# Editing a nanobody against a bacterial dehydratase

The target is a putative bacterial pterin-4-alpha-carbinolamine dehydratase.

Target sequence: MSAPDNHVLDQDELRAALERLDGWTLEGDRLRKRFELADFRAAIAFMVRVAFDAERLGHHPNWSNVYKTVDVEIWSHDLGGVSALCVELAQAMDDAAASSR

Starting nanobody, numbered sequentially: EVQLVESGGGVVQPGGSLRLSCAASGFTFSKYFMSWVRQAPGKGPEWVSYITPYFGIKRYADSVKGRFTISRDNSKNTLYLQMNSLRPEDTALYYCAKPAEGEGFIGLDLSSQGTLVTVSS

Predicted structure:
Amino acid sequence: MSAPDNHVLDQDELRAALERLDGWTLEGDRLRKRFELADFRAAIAFMVRVAFDAERLGHHPNWSNVYKTVDVEIWSHDLGGVSALCVELAQAMDDAAASSR
Amino acid sequence: EVQLVESGGGVVQPGGSLRLSCAASGFTFSKYFMSWVRQAPGKGPEWVSYITPYFGIKRYADSVKGRFTISRDNSKNTLYLQMNSLRPEDTALYYCAKPAEGEGFIGLDLSSQGTLVTVSS
């Protein structure tokens, strides 16, 4: 069976995605965002919720947590850039942050 | 229980069109990328297209690019494939597919019965 194509996004696709995302920046070949949650418990709850989204998408963030801050970087290591799954995960993280307020 | 039910297949002449549907249940359809896969008689499965859940990003195999259009309606839990300019080599059993948990695009689950498309003069 042929595997599904999974490509880095072209410029139009990436621009359209960034217009819809809330506060994500493209830095090099990677999406970045810092989330500030209400407190440490909210930050942990956010990360746990995102873990479910990451498993569903088969794509996982590179992230760190200090107190109420979660710093996030998303890219496809194998593709060397931002893929369709990267922007899907970014939106899932925005949705999870909105629920964790 | 996850269920995927394809419909819309049939017999058409070359150059014809068909619209396939896939009714999904037993999972949160709107959160998953969905794919079409086809299997021609005596051949292995061939990926046709996918569409992502949030941004609606669409990708197609080169063999169908420009002729097929994937779409989805999350309010109806339904995936579609509009097939135009059909050719005899498009003859196959068409399946919709949901990704396996934790595997991404490569780990597609092909548990449905499919819908048969036959293109012949």
């Amino acid at each position: 069976m042929s595997a599904p194509d999974n490509h880095v996004l072209d410029q139009d696709e990436l621009r359209a995605a960034l217009e819809r995302l809330d506060g994500w920046t493209l830095e090099g070949d990677r999406l970045r965002k810092r989330f500030e949650l209400a407190d440490f418990r909210a930050a942990i709850a956010f990360m746990v919720r995102v873990a479910f989204d990451a498993e569903r998408l088969g794509h996982h963030p590179n992230w760190s947590n200090v107190y109420k801050t979660v710093d996030v970087e998303i890219w496809s290591h194998d593709l060397g850039g931002v893929s369709a799954l990267c922007v899907e995960l970014a939106q899932a993280m925005d949705d999870a942050a909105a629920s964790s307020r | 229980e996850v269920q995927l039910v394809e419909s819309g297949g049939g017999v058409v002449q070359p150059g014809g069109s068909l619209r396939l549907s896939c009714a999904a249940s037993g999972f949160t359809f709107s959160k998953y990328f969905m794919s079409w896969v086809r299997q021609a008689p005596g051949k292995g499965p061939e990926w046709v297209s996918y569409i992502t859940p949030y941004f609606g990003i669409k990708r197609y195999a080169d063999s169908v690019k420009g002729r097929f259009t994937i779409s989805r309606d999350n309010s109806k839990n339904t995936l579609y494939l509009q097939m135009n300019s059909l050719r005899p080599e498009d003859t196959a059993l068409y399946y919709c597919a949901k990704p396996a948990e934790g595997e991404g695009f490569i780990g597609l689950d092909l548990s449905s019965q499919g819908t048969l498309v036959t293109v012949s003069s």

All structures and outcomes here are computed predictions, not measurements.

## 1. T52N

Is the T52N variant predicted to retain less affinity than the starting design?

Prediction: Yes, far less. The binder's T52 hydrogen-bonds to target E88 and rests against it. Asparagine can also donate hydrogen bonds, but it reaches farther and may crowd this spot. The variant has no reliable modelled position on the target.

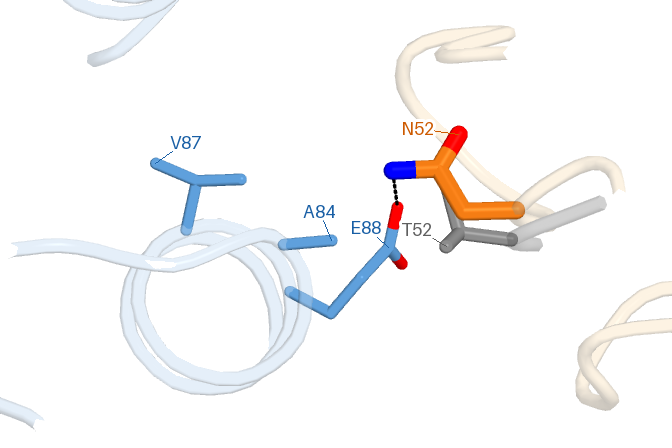
T52N near target A84, V87 and E88, with the old side chain gray, the new one orange and target residues blue. In every panel, a dashed line is a polar contact in that particular model; the text counts only contacts that most of the models share.

## 2. Y50K/P53H/I106K

Is Y50K/P53H/I106K expected to bind more tightly than the starting design?

Prediction: No, binding is weaker. The binder's Y50 lies against target P4 and D5 and hydrogen-bonds to the D5 backbone, whereas lysine only grazes them. H53 adds hydrogen bonds to target R56 and E88, and K106 brushes the target's N-terminus. Losing the aromatic ring may outweigh those additions.

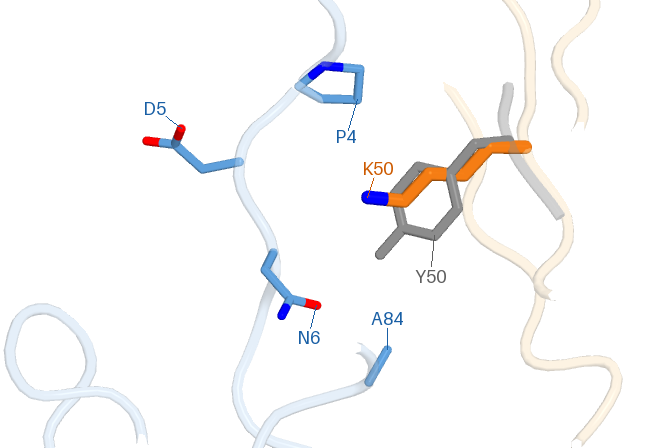
Y50K beside target P4, D5, N6 and A84.

## 3. K31A/E101H/G102S

Does K31A/E101H/G102S improve predicted binding over the starting design?

Prediction: No, binding declines. A31 removes a positive charge near target R56, and H101 gains a hydrogen bond to the backbone of target E55. However, S102 loses glycine's backbone bond to that same residue, and the binder's hold on target P4 and D5 loosens. Those losses may dominate.

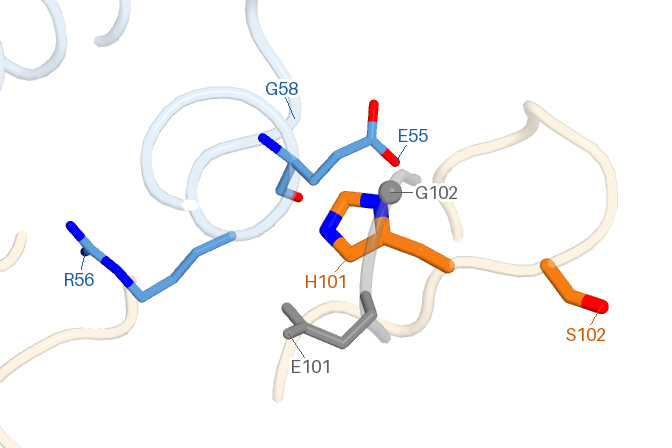
E101H and G102S near target E55, R56 and G58.

## 4. F55H/I57D/G102R

How does F55H/I57D/G102R affect modelled recognition of the target?

Prediction: Recognition suffers badly, and no dependable complex emerges. In the starting design, F55 nestles among target A17, R20, L21, V87, E88 and Q91, while I57 covers target L9 and A84. Polar replacements probably suit this largely greasy surface poorly, though G102R could also contribute.

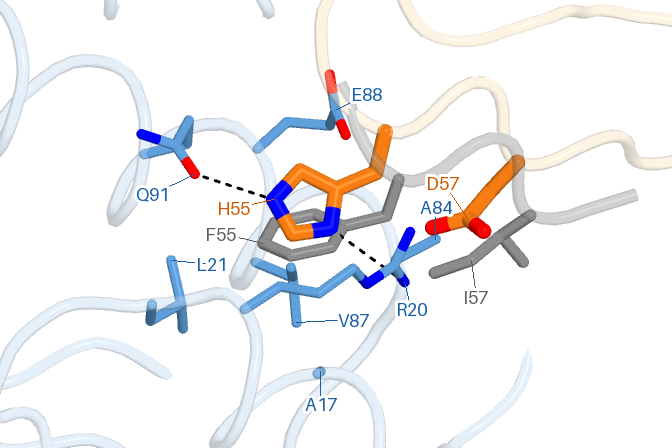
F55H and I57D with target residues including A17, L21, A84 and V87.

## 5. Y54S/F105L

Does Y54S/F105L retain less computed affinity than the starting design?

Prediction: No, it holds more. Serine gives up tyrosine's packing against target E88 and A92, but keeps the backbone bonds to target R20 and E88 and adds its own hydroxyl bond to E88. L105 touches target P4 and N6, where phenylalanine touched P4 and L85, and binder W47 gains a backbone bond to target S2.

The extra bond to the carboxylate is a plausible cause, although neither edit is tested alone. Both carry forward in the best design so far.

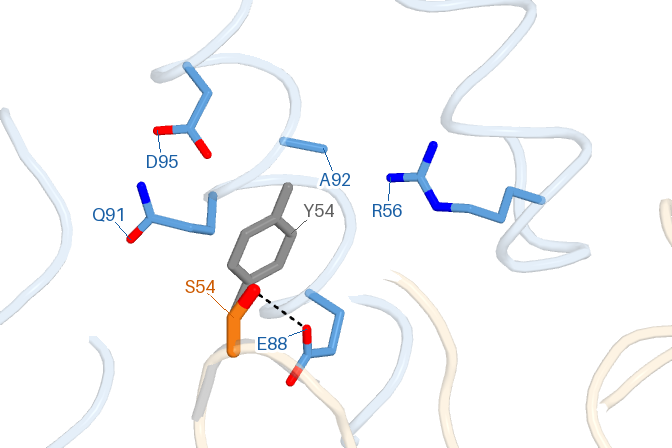
Y54S near target E88, Q91 and A92.

## 6. Y32W/S54M/L108K

Is Y32W/S54M/L108K predicted to bind more tightly than the best design so far?

Prediction: No, binding is weaker. Methionine preserves the backbone bonds at binder position 54 but has no hydroxyl to offer target E88. K108 loses leucine's contact with target M1, while W32 leans on target R56 as tyrosine did. Either lost interaction could matter.

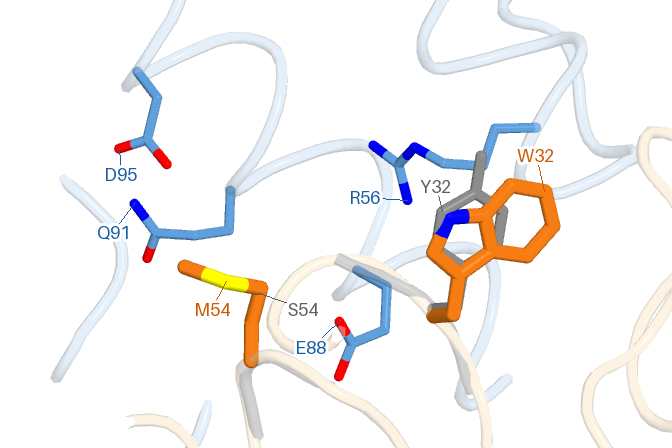
S54M and Y32W near target R56, E88 and Q91.

## 7. I57E

Compared with the best design so far, does I57E improve modelled binding?

Prediction: No, binding declines sharply, and the nanobody cannot be placed with confidence. This single edit shows that binder position 57 matters. Isoleucine sits against target L9 and A84, nonpolar side chains that probably cannot compensate a glutamate for the water it would shed there.

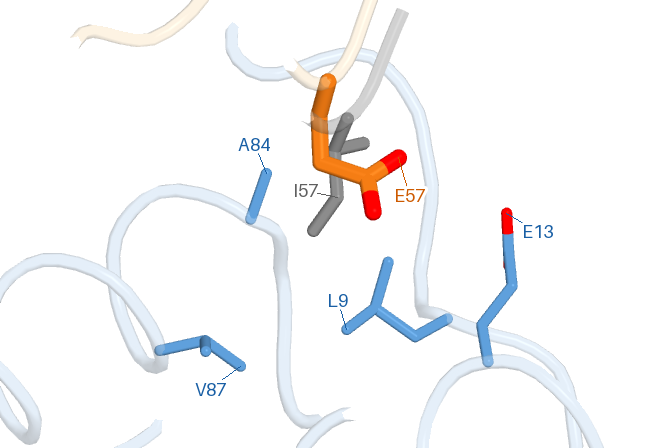
I57E among target L9, E13, A84 and V87.

## 8. T52S

What does T52S do to predicted recognition?

Prediction: Recognition improves, and the edit is kept. Serine preserves threonine's hydrogen bond and close contact with target E88 while dropping a methyl group. Binder F33 now reaches target A84, though binder S54 loses its contact with target Q91. The smaller side chain may let the loop settle more comfortably.

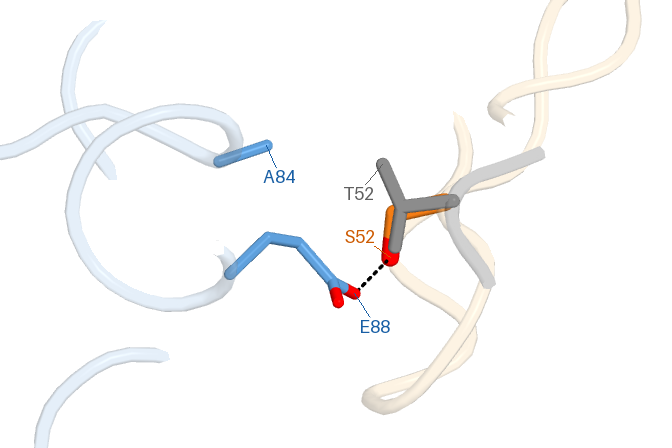
T52S beside target A84 and E88.

## 9. E101D

Is E101D expected to retain less affinity than the best design so far?

Prediction: No, it retains about the same. Both glutamate and the shorter aspartate rest against target R56 and carry the same charge, so length seems to matter little here. The edit is not adopted.

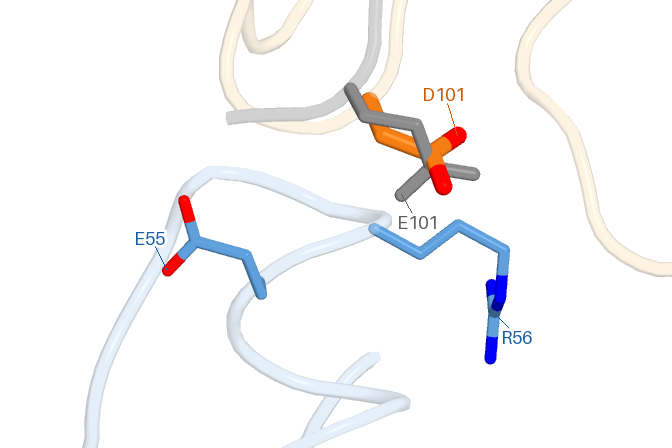
E101D beside target E55 and R56.

## 10. K31W/Y32Q/G102Q

Does K31W/Y32Q/G102Q tighten computed binding?

Prediction: No, binding is much weaker. W31 still touches target R56 but loses the backbone bond to it, and Q32 gives up tyrosine's contact with that arginine. Q102 loses the backbone bond to target E55. Even binder S52 loses its bond to target E88, suggesting a disturbance that spreads beyond the edited sites.

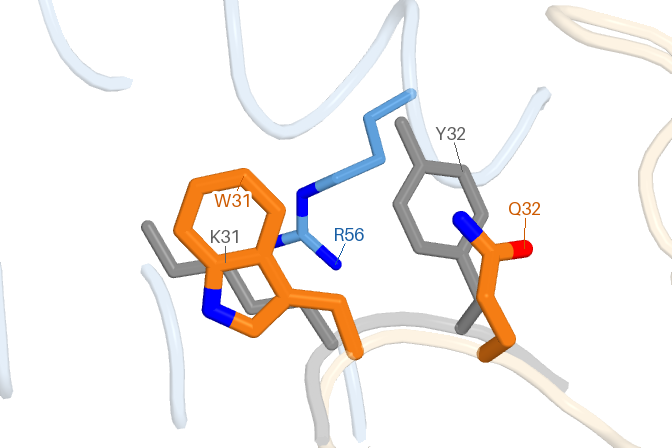
K31W and Y32Q beside target R56.

## 11. K31Y/Y32E/F55H

Does K31Y/Y32E/F55H improve on the predicted binding of the best design so far?

Prediction: No, binding declines steeply, leaving no trustworthy bound arrangement. The edits replace K31 and Y32, both partners of target R56, and put a smaller, more polar ring where F55 meets target A17, L21 and V87. Either region could be responsible.

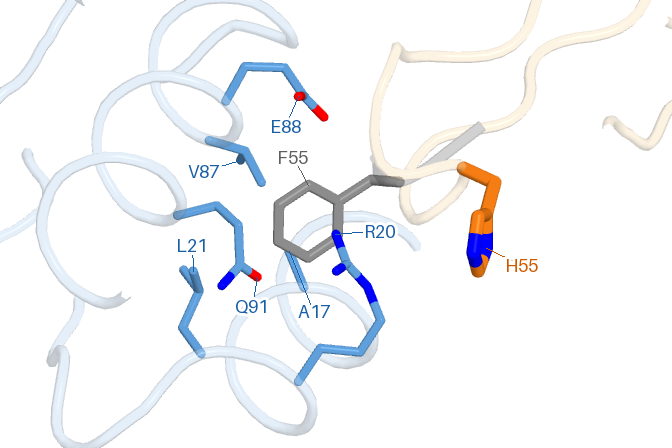
F55H among target A17, R20, L21, V87, E88 and Q91.

## 12. S52N

How is S52N expected to affect recognition?

Prediction: Recognition suffers. Asparagine still hydrogen-bonds to target E88, but binder F55 loses its backbone bond to that residue. As with T52N, the larger amide may fit poorly: a side chain can keep its own bond while costing a neighbour one.

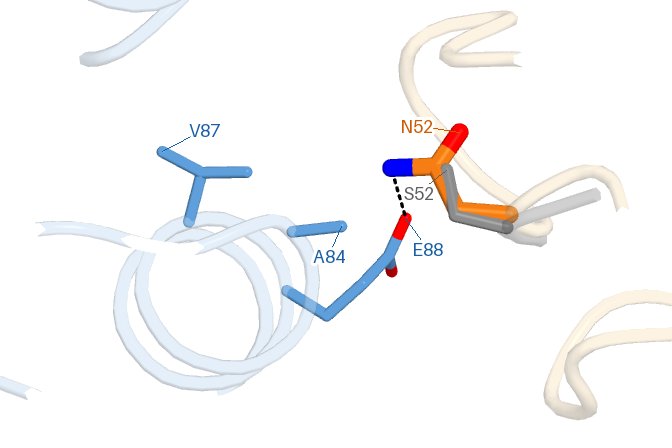
S52N near target A84, V87 and E88.

## 13. S52N/G56E/K58Y

Does S52N/G56E/K58Y retain less predicted affinity than the best design so far?

Prediction: Yes, far less, and its placement is uncertain. S52N is already unfavorable alone. G56E adds an acid where glycine skims target E88, possibly causing repulsion or straining the loop. Binder K58 has no lasting target contact to lose.

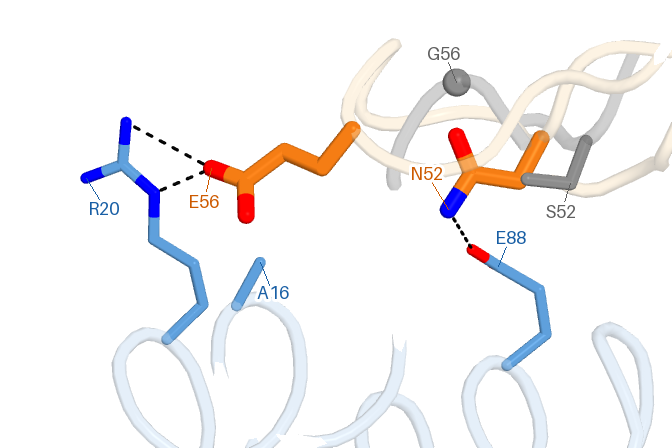
S52N and G56E near target A16, R20 and E88.

## 14. Y50Q/F55M/G104T

Is Y50Q/F55M/G104T modelled to bind more tightly than the best design so far?

Prediction: No, binding is far weaker, with no convincing docked structure. The binder loses the Y50 ring against target P4 and the F55 ring against target L21 and V87. Threonine also adds bulk near target L57 and G58. Flexible chains may be poor substitutes for flat rings, but the effects cannot be separated.

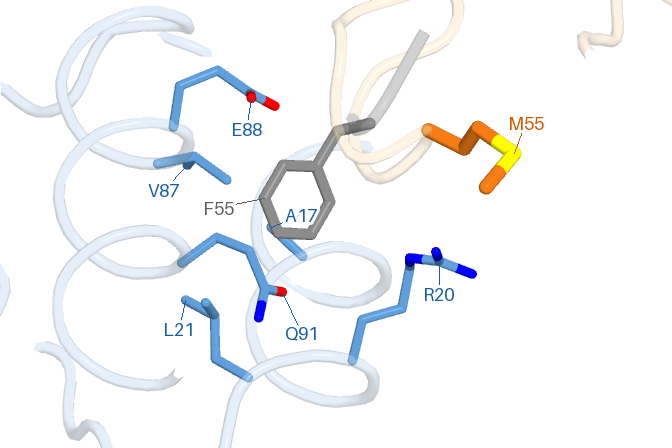
F55M among target A17, R20, L21, V87, E88 and Q91.

## 15. E103S/G107E

Does E103S/G107E improve computed binding?

Prediction: No, it is on a par with the best design so far, which stays. Binder position 103 only grazes target G58, and 107 makes no stable contact before or after. Binder W47's bond to target S2 and binder E101's contact with target R56 disappear at no evident net cost.

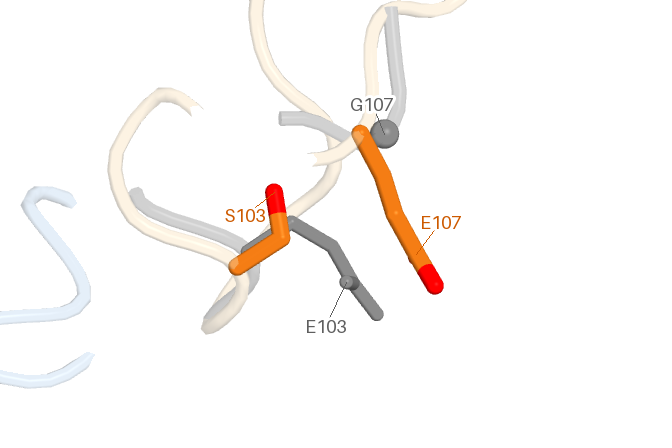
E103S and G107E, with no target residue close enough to draw.

## 16. E101D/D109E

What effect does E101D/D109E have on modelled recognition?

Prediction: Recognition looks essentially the same. Both swaps preserve charge. Binder position 101 stays against target R56, and 109 remains off the interface. The pair is not kept.

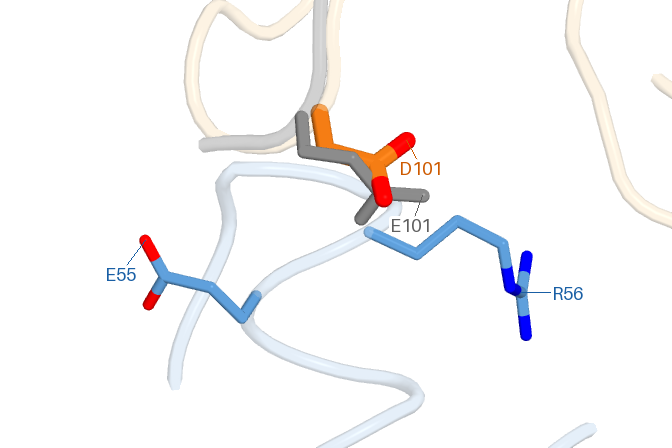
E101D near target E55 and R56.

## 17. E101D/I106T/G107E

Is E101D/I106T/G107E predicted to retain less affinity than the best design so far?

Prediction: No, it holds more, and all three edits carry forward. D101 eases away from target R56, T106 just reaches target M1, and E107 finds no steady partner. Elsewhere, binder W47 and Y50 gain packing along target M1 to A3, while W47's bond to target S2 and some contacts with target D5 and N6 vanish.

That rearrangement may help, but the edited residues' own contacts do not explain the gain. I106T is the only edit not seen before, yet it is not tested alone.

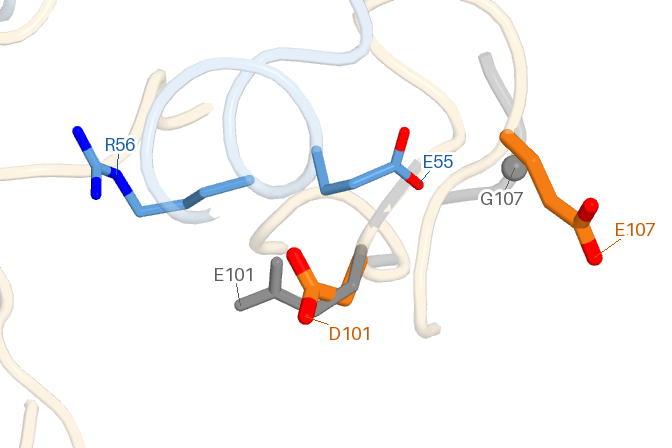
E101D and G107E, shown with target E55 and R56.

## 18. S52N/I57S/R59Y

Is S52N/I57S/R59Y expected to bind more tightly than the best design so far?

Prediction: No, binding is much weaker, and the model finds no secure fit. Besides the unfavorable S52N, serine shrinks the nonpolar cover over target L9 and A84, and tyrosine cannot reproduce binder R59's salt bridge with target E13. All three could contribute.

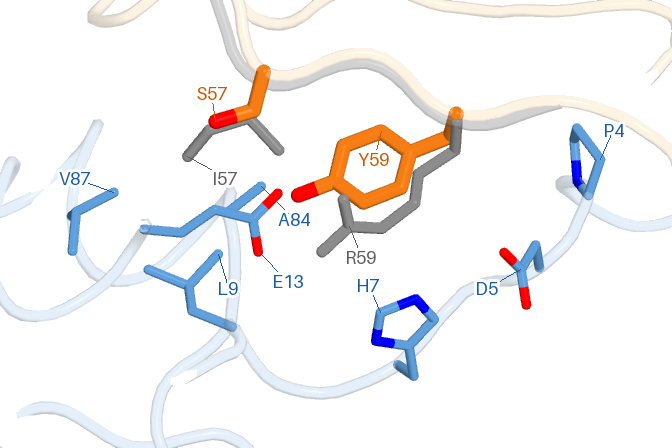
R59Y and I57S laid onto the earlier design's pose, near target D5, H7, L9, E13 and A84.

## 19. R59L/G102N/E103S

Does R59L/G102N/E103S improve predicted binding?

Prediction: No, binding declines. Leucine still touches target H7 but loses arginine's hydrogen bond to it and the salt bridge with target E13. N102 keeps the backbone bond to target E55 and adds a side-chain bond, while S103 stays peripheral. Losing arginine, along with some packing on the target's N-terminus, probably outweighs the gains.

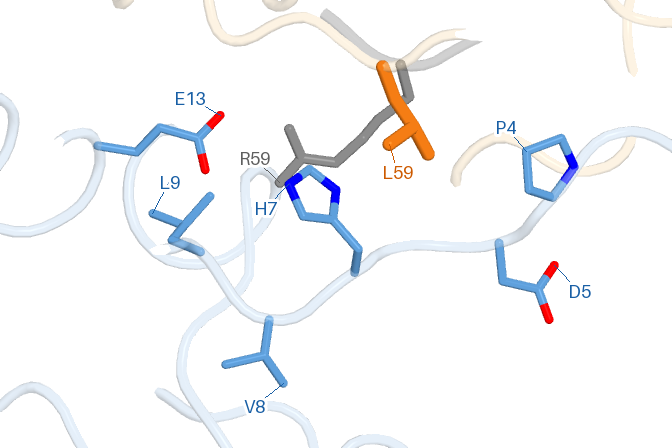
R59L near target D5, H7, L9 and E13.

## What this target wants from a binder

The best design overall carries T52S/Y54S/E101D/F105L/I106T/G107E. It is predicted to bind far better than the start, with a confidently modelled interface.

Final sequence: EVQLVESGGGVVQPGGSLRLSCAASGFTFSKYFMSWVRQAPGKGPEWVSYISPSFGIKRYADSVKGRFTISRDNSKNTLYLQMNSLRPEDTALYYCAKPADGEGLTELDLSSQGTLVTVSS

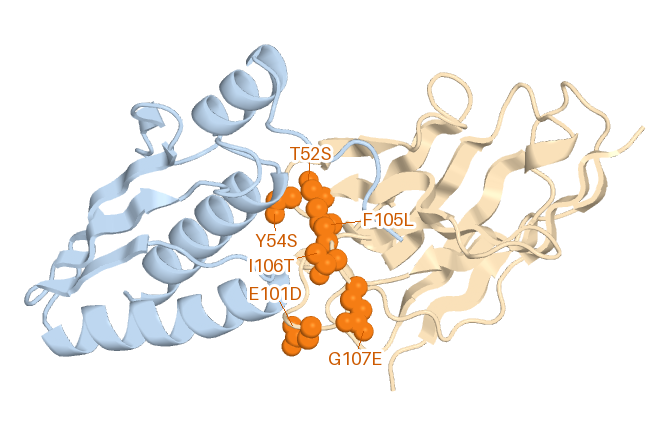
The final complex, with the target pale blue, the binder pale orange and side chains that differ from the start as orange spheres.

The predictions favor small hydroxyl side chains at binder positions 52 and 54, which join the loop's backbone in hydrogen-bonding to target E88. Beside them, they favor nonpolar bulk: F55 against target A17, L21 and V87, and I57 over target L9 and A84.

Around that core, the favored binder pairs R59 with target E13, lays aromatic W47 and Y50 along the target's N-terminus, holds target R56 with K31 and Y32, and keeps a backbone bond from position 102 to target E55. These preferences are less certain, resting on contacts and combined edits. Binder positions 101, 103, 107 and 109 appear more tolerant.

The clearest things to avoid, by these predictions, are asparagine at binder position 52 and an acid at 57. Combined edits also argue against giving up the rings at 50 and 55 or the arginine at 59.